Scientist: The target is an HMA domain-containing protein from Gemmatimonadota: MAEPKECGCHVRPLEPKAVPPDRATVTACLAVWGMGCPNCATRVRNALVGLQGVAATYVSLAPPIASVRYDPASVTESDLIAAVAGAAAGTSHEYWARILL

The starting design is an antibody Fv: VH: EVQLQESGPSLVKPSQTLSLTCSVTGDSLTSLDISWIRKFPGNKLEYMGYISYGGNTYYHPSLKSRISITRDTSKNQHYLQLSSVTTEDTATYYCANLPRGYWGEGTLVTVSA VL: DIVLTQSPATLSVTPGDSVSLSCRASQSISSLLHWYQQKSHESPRLLIKYATTLVSGIPSRFSGSGSGTDFTLSINSVETEDFGMYFCQQRLELPLTFGGGTKLEIK

The predicted pose of the binder on its target:
């Protein structure tokens, strides 16, 4: 087994922030580039779930996608894209996203 | 410390394929995203594409019909191929890990009859 | 593609002056902007990450500010080693794009 981290980073999953139960949410699906290992997927997930107004996030490596349920009054699609790009901060990696229709 | 070095021919004839190698040395030999960037005469920089450390690629749409980015992880080398070149492809070519700011020295490729 | 417009194209200064270089994005890119320096015959050197974060090893006279569409690189008390080209790069979406550059030259 390869020594502990393909990318040299260990990442623990964060808990989603509370979204008031009376807020309408929608789901966005994103194509994601640049994830190469489970730590990358967790890092992307954490960046999305850390946004105020995101209720749930699922990130897959194969296919490389993210599913995000969020309050569109609090979070925009541009915020989701920016969060994925920003998740690489402090690493030697790069991530990008595009909204799938 | 990670070091990147581009290599390949400095002169290519029109309609041929430009082939460059990026050799990676140092501590992170198995886990780098490598981007290819070129700088045209006149100081315009163009992002050409990249390959992630997991092997996924992205190509600039204007180049997608002509570009191939590959790697050989056992040799710690990454490869750029650009087919059907014209004089407009004359540029200095860089490989880079953009997040860390690691750039190769760059290699000038002139496309001329 | 996201267009980055840098101004001025050339900035002529005397060592010791303080300067600001502008980069404007064609759409909001949040804070996902990097700044590079490139001197003649050298590779680009990363100065600032994510609009404001100074890269380790870069002199503290460099700083970055802005978010959204308008970004500034500031050099407090320019030194002779600072002359060269400066580029901004957006990192919001593919394809990544660079500004046209600002040449910082001796007056």
């Amino acid at each position: 087994m390869a020594e502990p981290k393909e990318c040299g980073c260990h990442v623990r999953p964060l808990e989603p922030k509370a979204v008031p139960p009376d807020r309408a949410t929608v789901t966005a699906c994103l194509a994601v580039w640049g994830m190469g290992c489970p730590n990358c997927a967790t890092r992307v997930r954490n960046a999305l779930v850390g946004l105020q107004g995101v209720a749930a996030t699922y990130v897959s490596l194969a296919p490389p996608i993210a599913s995000v349920r969020y309050d569109p009054a609090s979070v925009t699609e541009s915020d989701l894209i920016a969060a994925v790009a920003g998740a690489a901060a402090g690493t030697s990696h790069e991530y990008w996203a595009r909204i799938l229709l | 410390e990670v070091q990147l070095q581009e290599s390949g021919p400095s002169l290519v004839k029109p309609s041929q394929t430009l082939s460059l190698t990026c050799s990676v040395t140092g501590d992170s030999l198995t886990s780098l995203d490598i981007s290819w960037i070129r700088k045209f005469p006149g100081n315009k920089l163009e992002y050409m594409g990249y390959i992630s450390y997991g092997g996924n690629t992205y190509y600039h749409p204007s180049l997608k019909s002509r570009i191939s980015i590959t790697r050989d992880t056992s040799k710690n080398q990454h490869y750029l191929q650009l087919s059907s070149v014209t004089t407009e492809d004359t540029a200095t070519y860089y490989c880079a890990n953009l997040p860390r700011g690691y750039w190769g020295e760059g290699t000038l490729v002139t496309v001329s009859a | 593609d996201i267009v980055l417009t840098q101004s001025p194209a050339t900035l002529s200064v005397t060592p010791g002056d303080s300067v600001s270089l502008s980069c404007r994005a064609s759409q909001s890119i949040s804070s996902l902007l990097h700044w590079y320096q490139q001197k003649s015959h050298e590779s680009p050197r990363l100065l600032i990450k994510y609009a404001t974060t100074l890269v380790s090893g870069i002199p503290s006279r460099f700083s970055g500010s802005g978010s959204g569409t308008d970004f500034t690189l500031s050099i407090n008390s320019v030194e002779t080693e600072d002359f060269g080209m400066y580029f901004c790069q957006q990192r919001l979406e593919l394809p990544l794009t660079f500004g046209g550059g600002t040449k910082l030259e001796i007056k």

How does it sit?

Colleague: Every structure and outcome here is a computed prediction, not a laboratory measurement. Numbering is sequential along each chain; antibody residues are marked heavy or light, and the rest are the target's.

Heavy Y58 and light L94 lie against W33, while heavy Y50, light L94 and light L96 meet W96. Heavy Y50 also hydrogen-bonds to the G34 backbone, and light R91 forms a salt bridge with E94. Heavy P99 covers the loop from S92 to E94, and light L92, L32 and Y50 follow the largely helical stretch from I81 to A89.

Scientist: Compare heavy D33K+Y53L with the start: which binds more tightly?

Colleague: The start, by prediction, so it remains the working design. There, heavy D33 in CDR-H1 has no steady contact, and heavy Y53 in CDR-H2 rests on G36. The variant cannot be placed reliably, and neither change can be blamed alone.

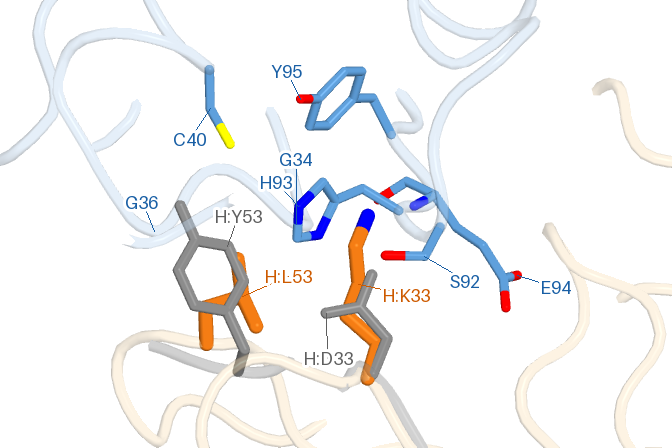
Heavy D33K+Y53L is overlaid on the earlier pose near G36, H93 and E94, with old side chains gray, new ones orange and target residues blue. The close-ups each come from a single predicted structure, whose polar contacts are dashed; only those that persist from model to model count as bonds in the text.

Scientist: Before I order heavy N56M + light L94F, does it hurt binding?

Colleague: No, it is predicted to be essentially neutral, and isn't kept. In CDR-H2, methionine reaches W33 and P64, where asparagine had no stable partner. In CDR-L3, phenylalanine keeps leucine's contact with W96 but loses W33. Heavy S35 gains a hydrogen bond to E94 as light R91 loses its bond to W96, so gains and losses may cancel.

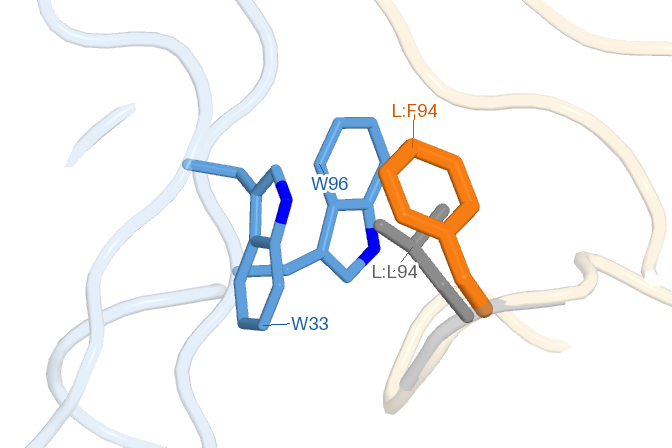
Light L94F is shown with W33 and W96.

Scientist: Does heavy L98N + light L92F improve or worsen binding?

Colleague: It improves predicted binding and becomes the working design. Light F92 in CDR-L3 keeps I81 and A82 and extends to S78, while heavy 98 in CDR-H3 only grazes E94 either way. A broader ring covering more helix is a plausible reason, though this round doesn't separate the changes.

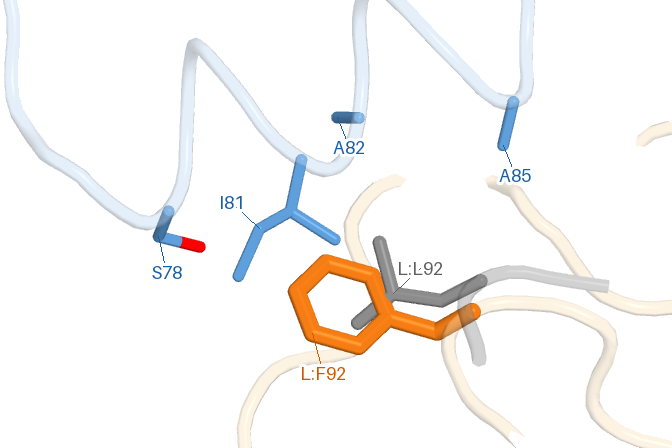
Light L92F is shown with S78, I81 and A82.

Scientist: Which binds more tightly, heavy N56Q or the working design?

Colleague: The variant is predicted to, and carries forward. Asparagine only brushes M35; glutamine, one methylene longer, lies against W33 and hydrogen-bonds to the backbone of V32 and G34. The extra reach probably brings its amide to those backbone groups. Light L94 also gains a backbone hydrogen bond to R98, though heavy D33 now sits near the similarly charged E94.

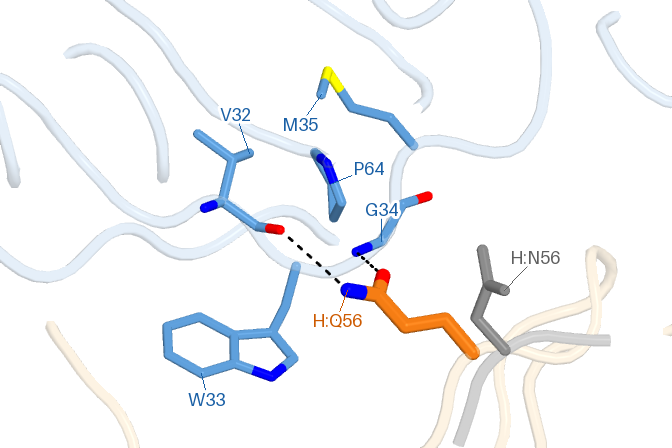
Heavy N56Q appears with V32, W33 and G34.

Scientist: Would light L32Y+L94D hurt binding?

Colleague: Yes, predicted binding suffers badly, with no dependable placement. Light L32 in CDR-L1 had covered A82 and A85, and light L94 both W33 and W96. Burying a carboxylate against tryptophans could be costly, and tyrosine might crowd the helix.

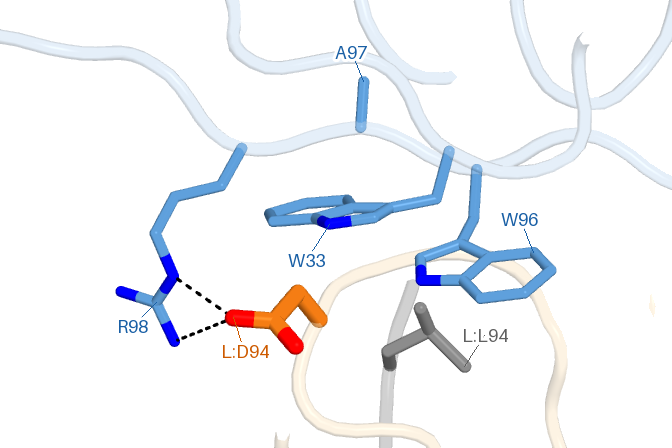
Light L94D appears with W33, W96 and R98.

Scientist: Can you tell me whether heavy P99L improves or worsens binding?

Colleague: It worsens it in the prediction. This CDR-H3 leucine touches S92, H93 and E94 as proline does, and adds a backbone hydrogen bond to E94, while light L94 loses its bond to R98. The local contacts don't explain the drop; perhaps proline's rigidity helps shape the loop.

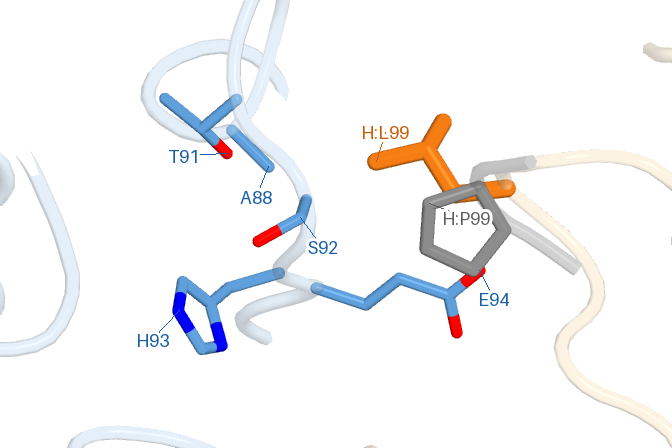
Heavy P99L is drawn with S92, H93 and E94.

Scientist: Compare heavy Q56R with the working design: which holds tighter?

Colleague: The working design, by a wide predicted margin. Arginine rests on P64, giving up W33 and the bonds to V32 and G34. It seems too long for glutamine's niche, and a new hydrogen bond from heavy Y53 to the G36 backbone doesn't compensate.

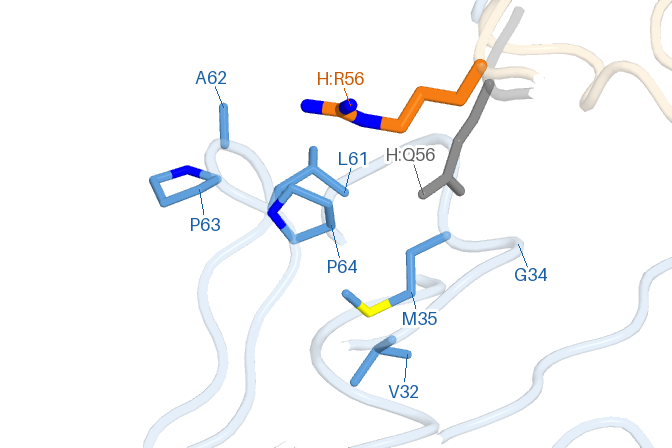
Heavy Q56R is drawn with V32, G34 and P64.

Scientist: Before heavy Q56E goes on the order sheet, does it hurt?

Colleague: Yes, computed binding is far worse, and no convincing pose emerges. Glutamate has nearly glutamine's shape but cannot donate hydrogen bonds, so it probably puts an unsatisfied charge beside the backbone of V32 and G34.

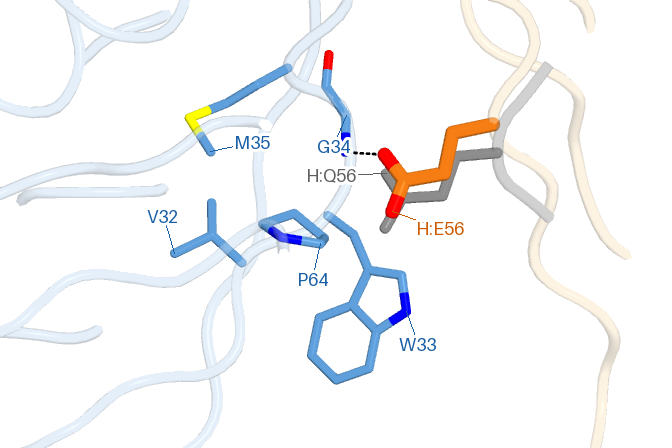
Heavy Q56E is shown with V32, W33 and G34.

Scientist: Does heavy Y50H improve or worsen binding?

Colleague: It worsens modelled binding. Histidine at this CDR-H2 position still meets W96 but loses tyrosine's hydrogen bond to G34. Heavy R100 picks up contact with S92, yet no new hydrogen bond offsets the loss, which may be the cost.

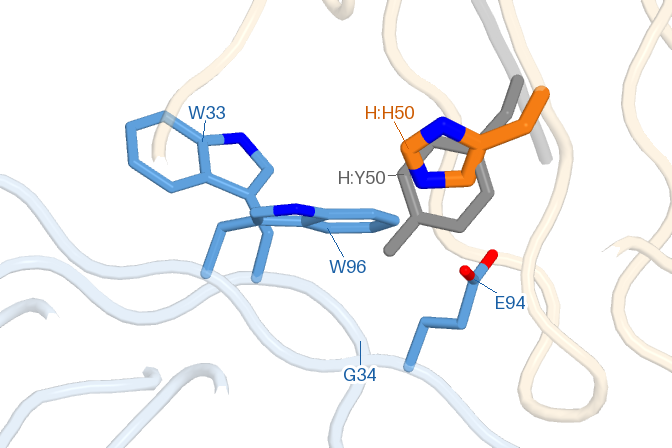
Heavy Y50H appears with G34 and W96.

Scientist: Which binds more tightly, light L32M or the working design?

Colleague: The working design is expected to. Both side chains touch A82 and A85, so the contacts offer no clear explanation. Branched leucine may fit those small helix residues better than flexible methionine.

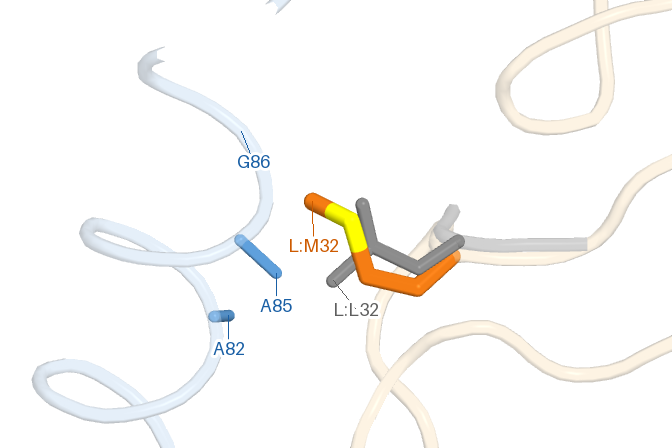
Light L32M appears with A82 and A85.

Scientist: Is there any harm in ordering light Y50M?

Colleague: Yes, predicted binding suffers. The CDR-L2 tyrosine lies against A89, whereas methionine merely skims A85. The flat ring probably covers the end of the helix better.

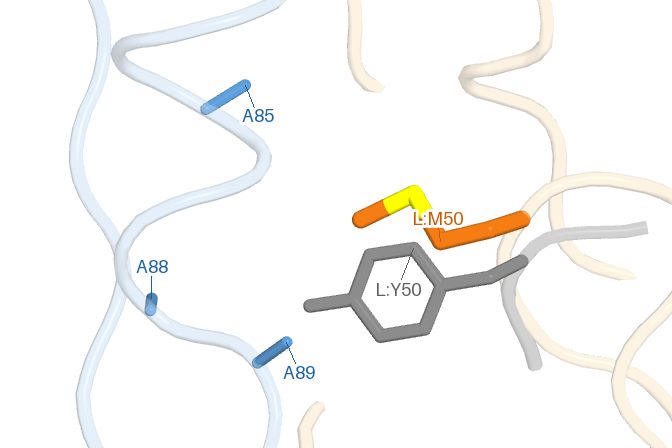
Light Y50M is drawn with A85, A88 and A89.

Scientist: Does heavy Y53M improve or worsen binding?

Colleague: It worsens computed binding. Tyrosine spans C7, G36, C40 and H93, and methionine retains only H93. An aromatic ring appears better suited to bridging these separate stretches of the target.

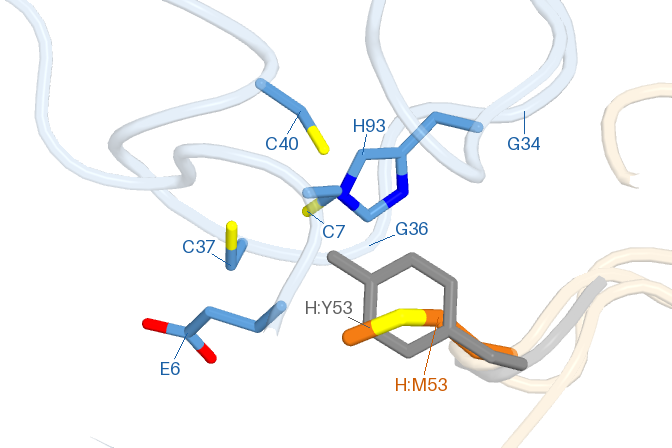
Heavy Y53M is drawn with C7, G36, C40 and H93.

Scientist: Compare heavy Y50S+G54S with the working design: which is tighter?

Colleague: The variant, by prediction, and both changes are kept. Heavy S50 trades tyrosine's contacts with G34 and W96 for W33. Heavy S54 lightly touches M35 and G36, where glycine had no steady contact.

Heavy Y53 gains a hydrogen bond to the G36 backbone, and the heavy T57 backbone bonds to W33, while the bonds from heavy Q56 to V32 and light L94 to R98 disappear. Removing bulk may let CDR-H2 settle differently, but neither serine can take sole credit.

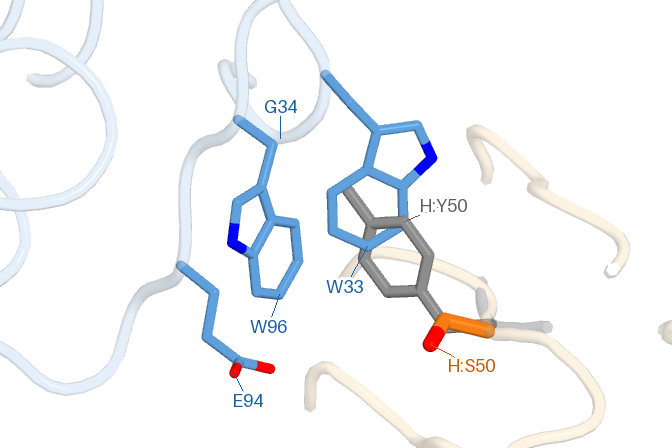
Heavy Y50S is shown with W33, G34 and W96.

Scientist: Before I order heavy D33S+Q56F, does it hurt?

Colleague: Yes, modelled binding falls. Heavy D33 now bonds to the E94 backbone; serine also bonds to E94, without the like charge. Phenylalanine, however, only grazes W33 and M35 and cannot make glutamine's bond to G34. That loss may outweigh any relief from repulsion.

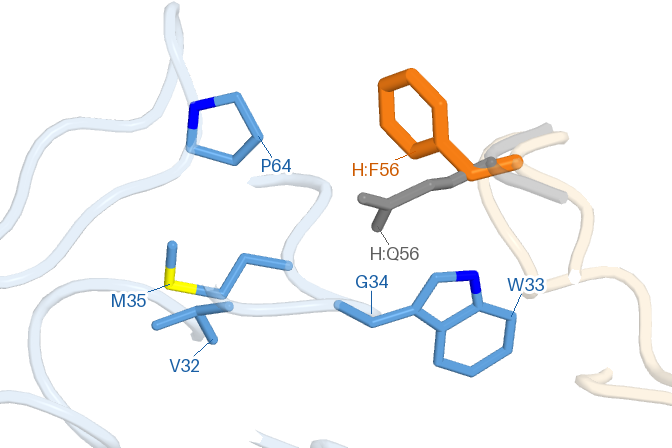
Heavy Q56F is shown with W33, G34 and M35.

Scientist: Does heavy Q56N + light F92L improve or worsen binding?

Colleague: It worsens predicted binding. Both changes restore starting residues: asparagine loses W33 and G34 and just brushes M35, while leucine loses S78. That supports the value of reach, without showing each position's share.

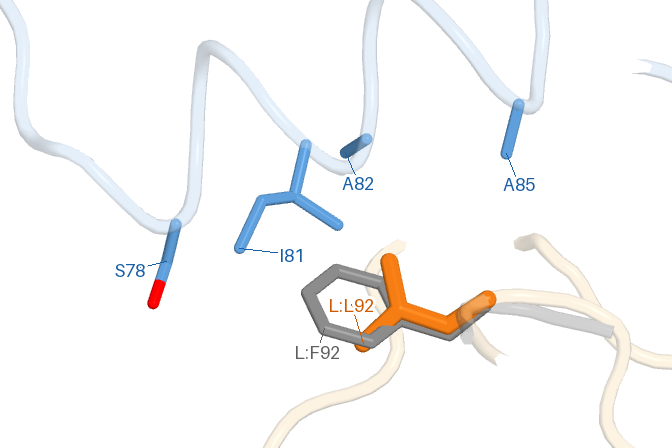
Light F92L appears with S78, I81 and A82.

Scientist: Which binds more tightly, heavy S54R + light L32T or the working design?

Colleague: The working design is predicted to be far tighter. Arginine turns serine's glancing contact into packing and a hydrogen bond at the G36 backbone, but heavy Y53 loses a bond to the C37 backbone. Threonine, shorter and more polar than leucine, scarcely reaches A82 and A85. Either loss could matter.

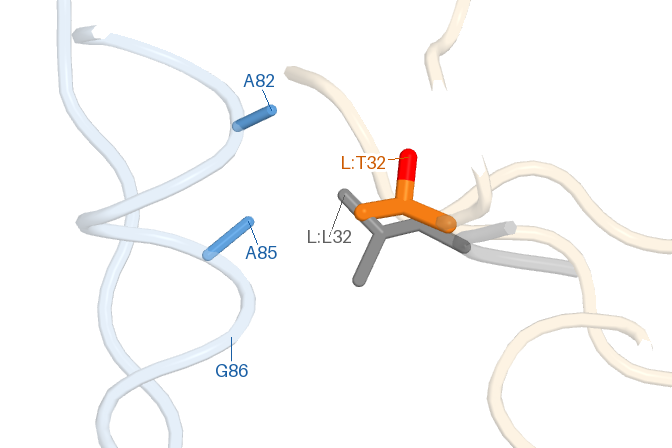
Light L32T is drawn with A82 and A85.

Scientist: Would heavy D33E + light L32D hurt binding?

Colleague: Yes, severely in the prediction, which gives no trustworthy pose. Glutamate might disturb aspartate's bond to the E94 backbone and bring like charges closer. Light D32 would put a charge where leucine covers the nonpolar A82 and A85.

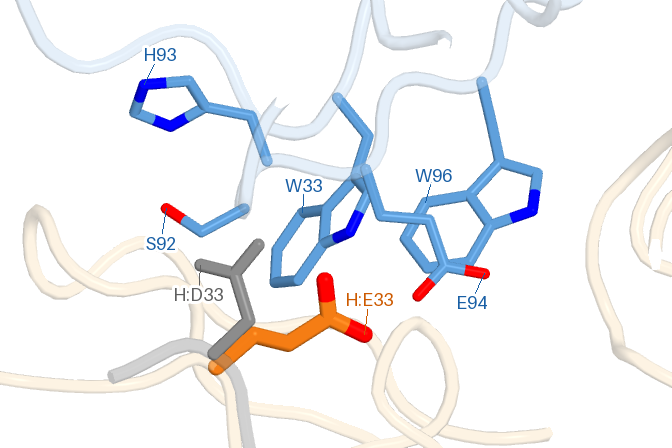
Heavy D33E is drawn with H93, E94 and W96.

Scientist: Can you tell me whether heavy L29V improves or worsens binding?

Colleague: Neither; it is predicted to be neutral, so leucine stays. Neither side chain at this CDR-H1 position makes lasting contact with the target, which probably explains the tolerance.

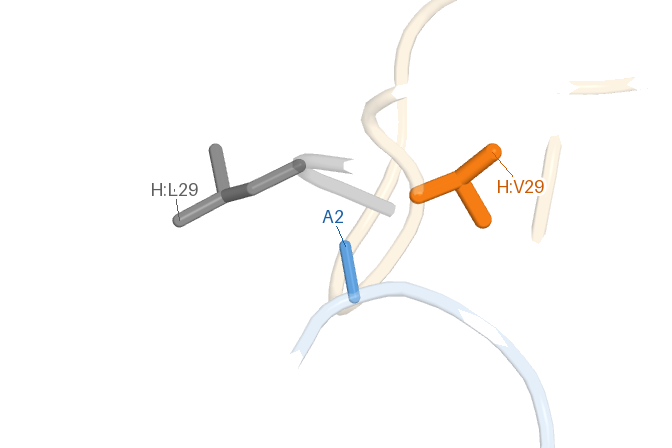
Heavy L29V is shown with target A2.

Scientist: Which design is best overall?

Colleague: The one carrying heavy Y50S+G54S+N56Q+L98N + light L92F. Its interface is confidently modelled, and its predicted binding is far better than the start's: VH: EVQLQESGPSLVKPSQTLSLTCSVTGDSLTSLDISWIRKFPGNKLEYMGSISYSGQTYYHPSLKSRISITRDTSKNQHYLQLSSVTTEDTATYYCANNPRGYWGEGTLVTVSA VL: DIVLTQSPATLSVTPGDSVSLSCRASQSISSLLHWYQQKSHESPRLLIKYATTLVSGIPSRFSGSGSGTDFTLSINSVETEDFGMYFCQQRFELPLTFGGGTKLEIK

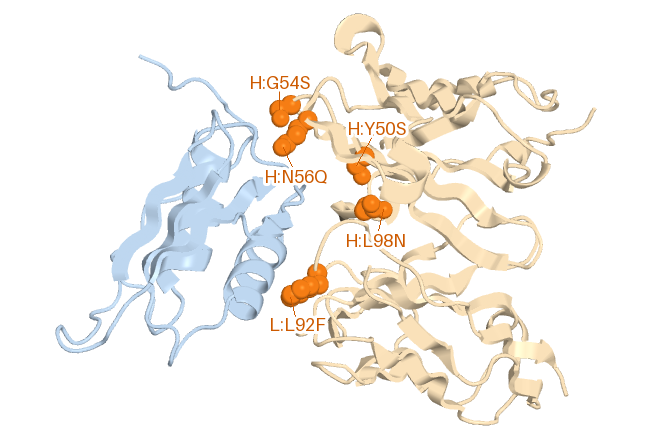
The final complex shows the target in pale blue and the binder in pale orange, with side chains that differ from the start as orange spheres.

Scientist: So what does this target want from a binder?

Colleague: Along the helix, the predictions favor well-fitted nonpolar cover: leucine at light 32, tyrosine at light 50 and probably phenylalanine at light 92. Around W33 and W96, they favor a design that keeps heavy Y58, light L94 and light L96, with light R91 pairing with E94 and heavy P99 against the adjoining loop.

In CDR-H2, they favor hydrogen bonds to the target's backbone, from glutamine's neutral amide at heavy 56 and a bridging tyrosine at heavy 53, along with serines at heavy 50 and 54 as a pair.

They disfavor either charge at heavy 56, and methionine in place of heavy Y53, light Y50 or light L32. Acidic residues at light 32 or 94 also look risky, though that evidence comes only from paired changes.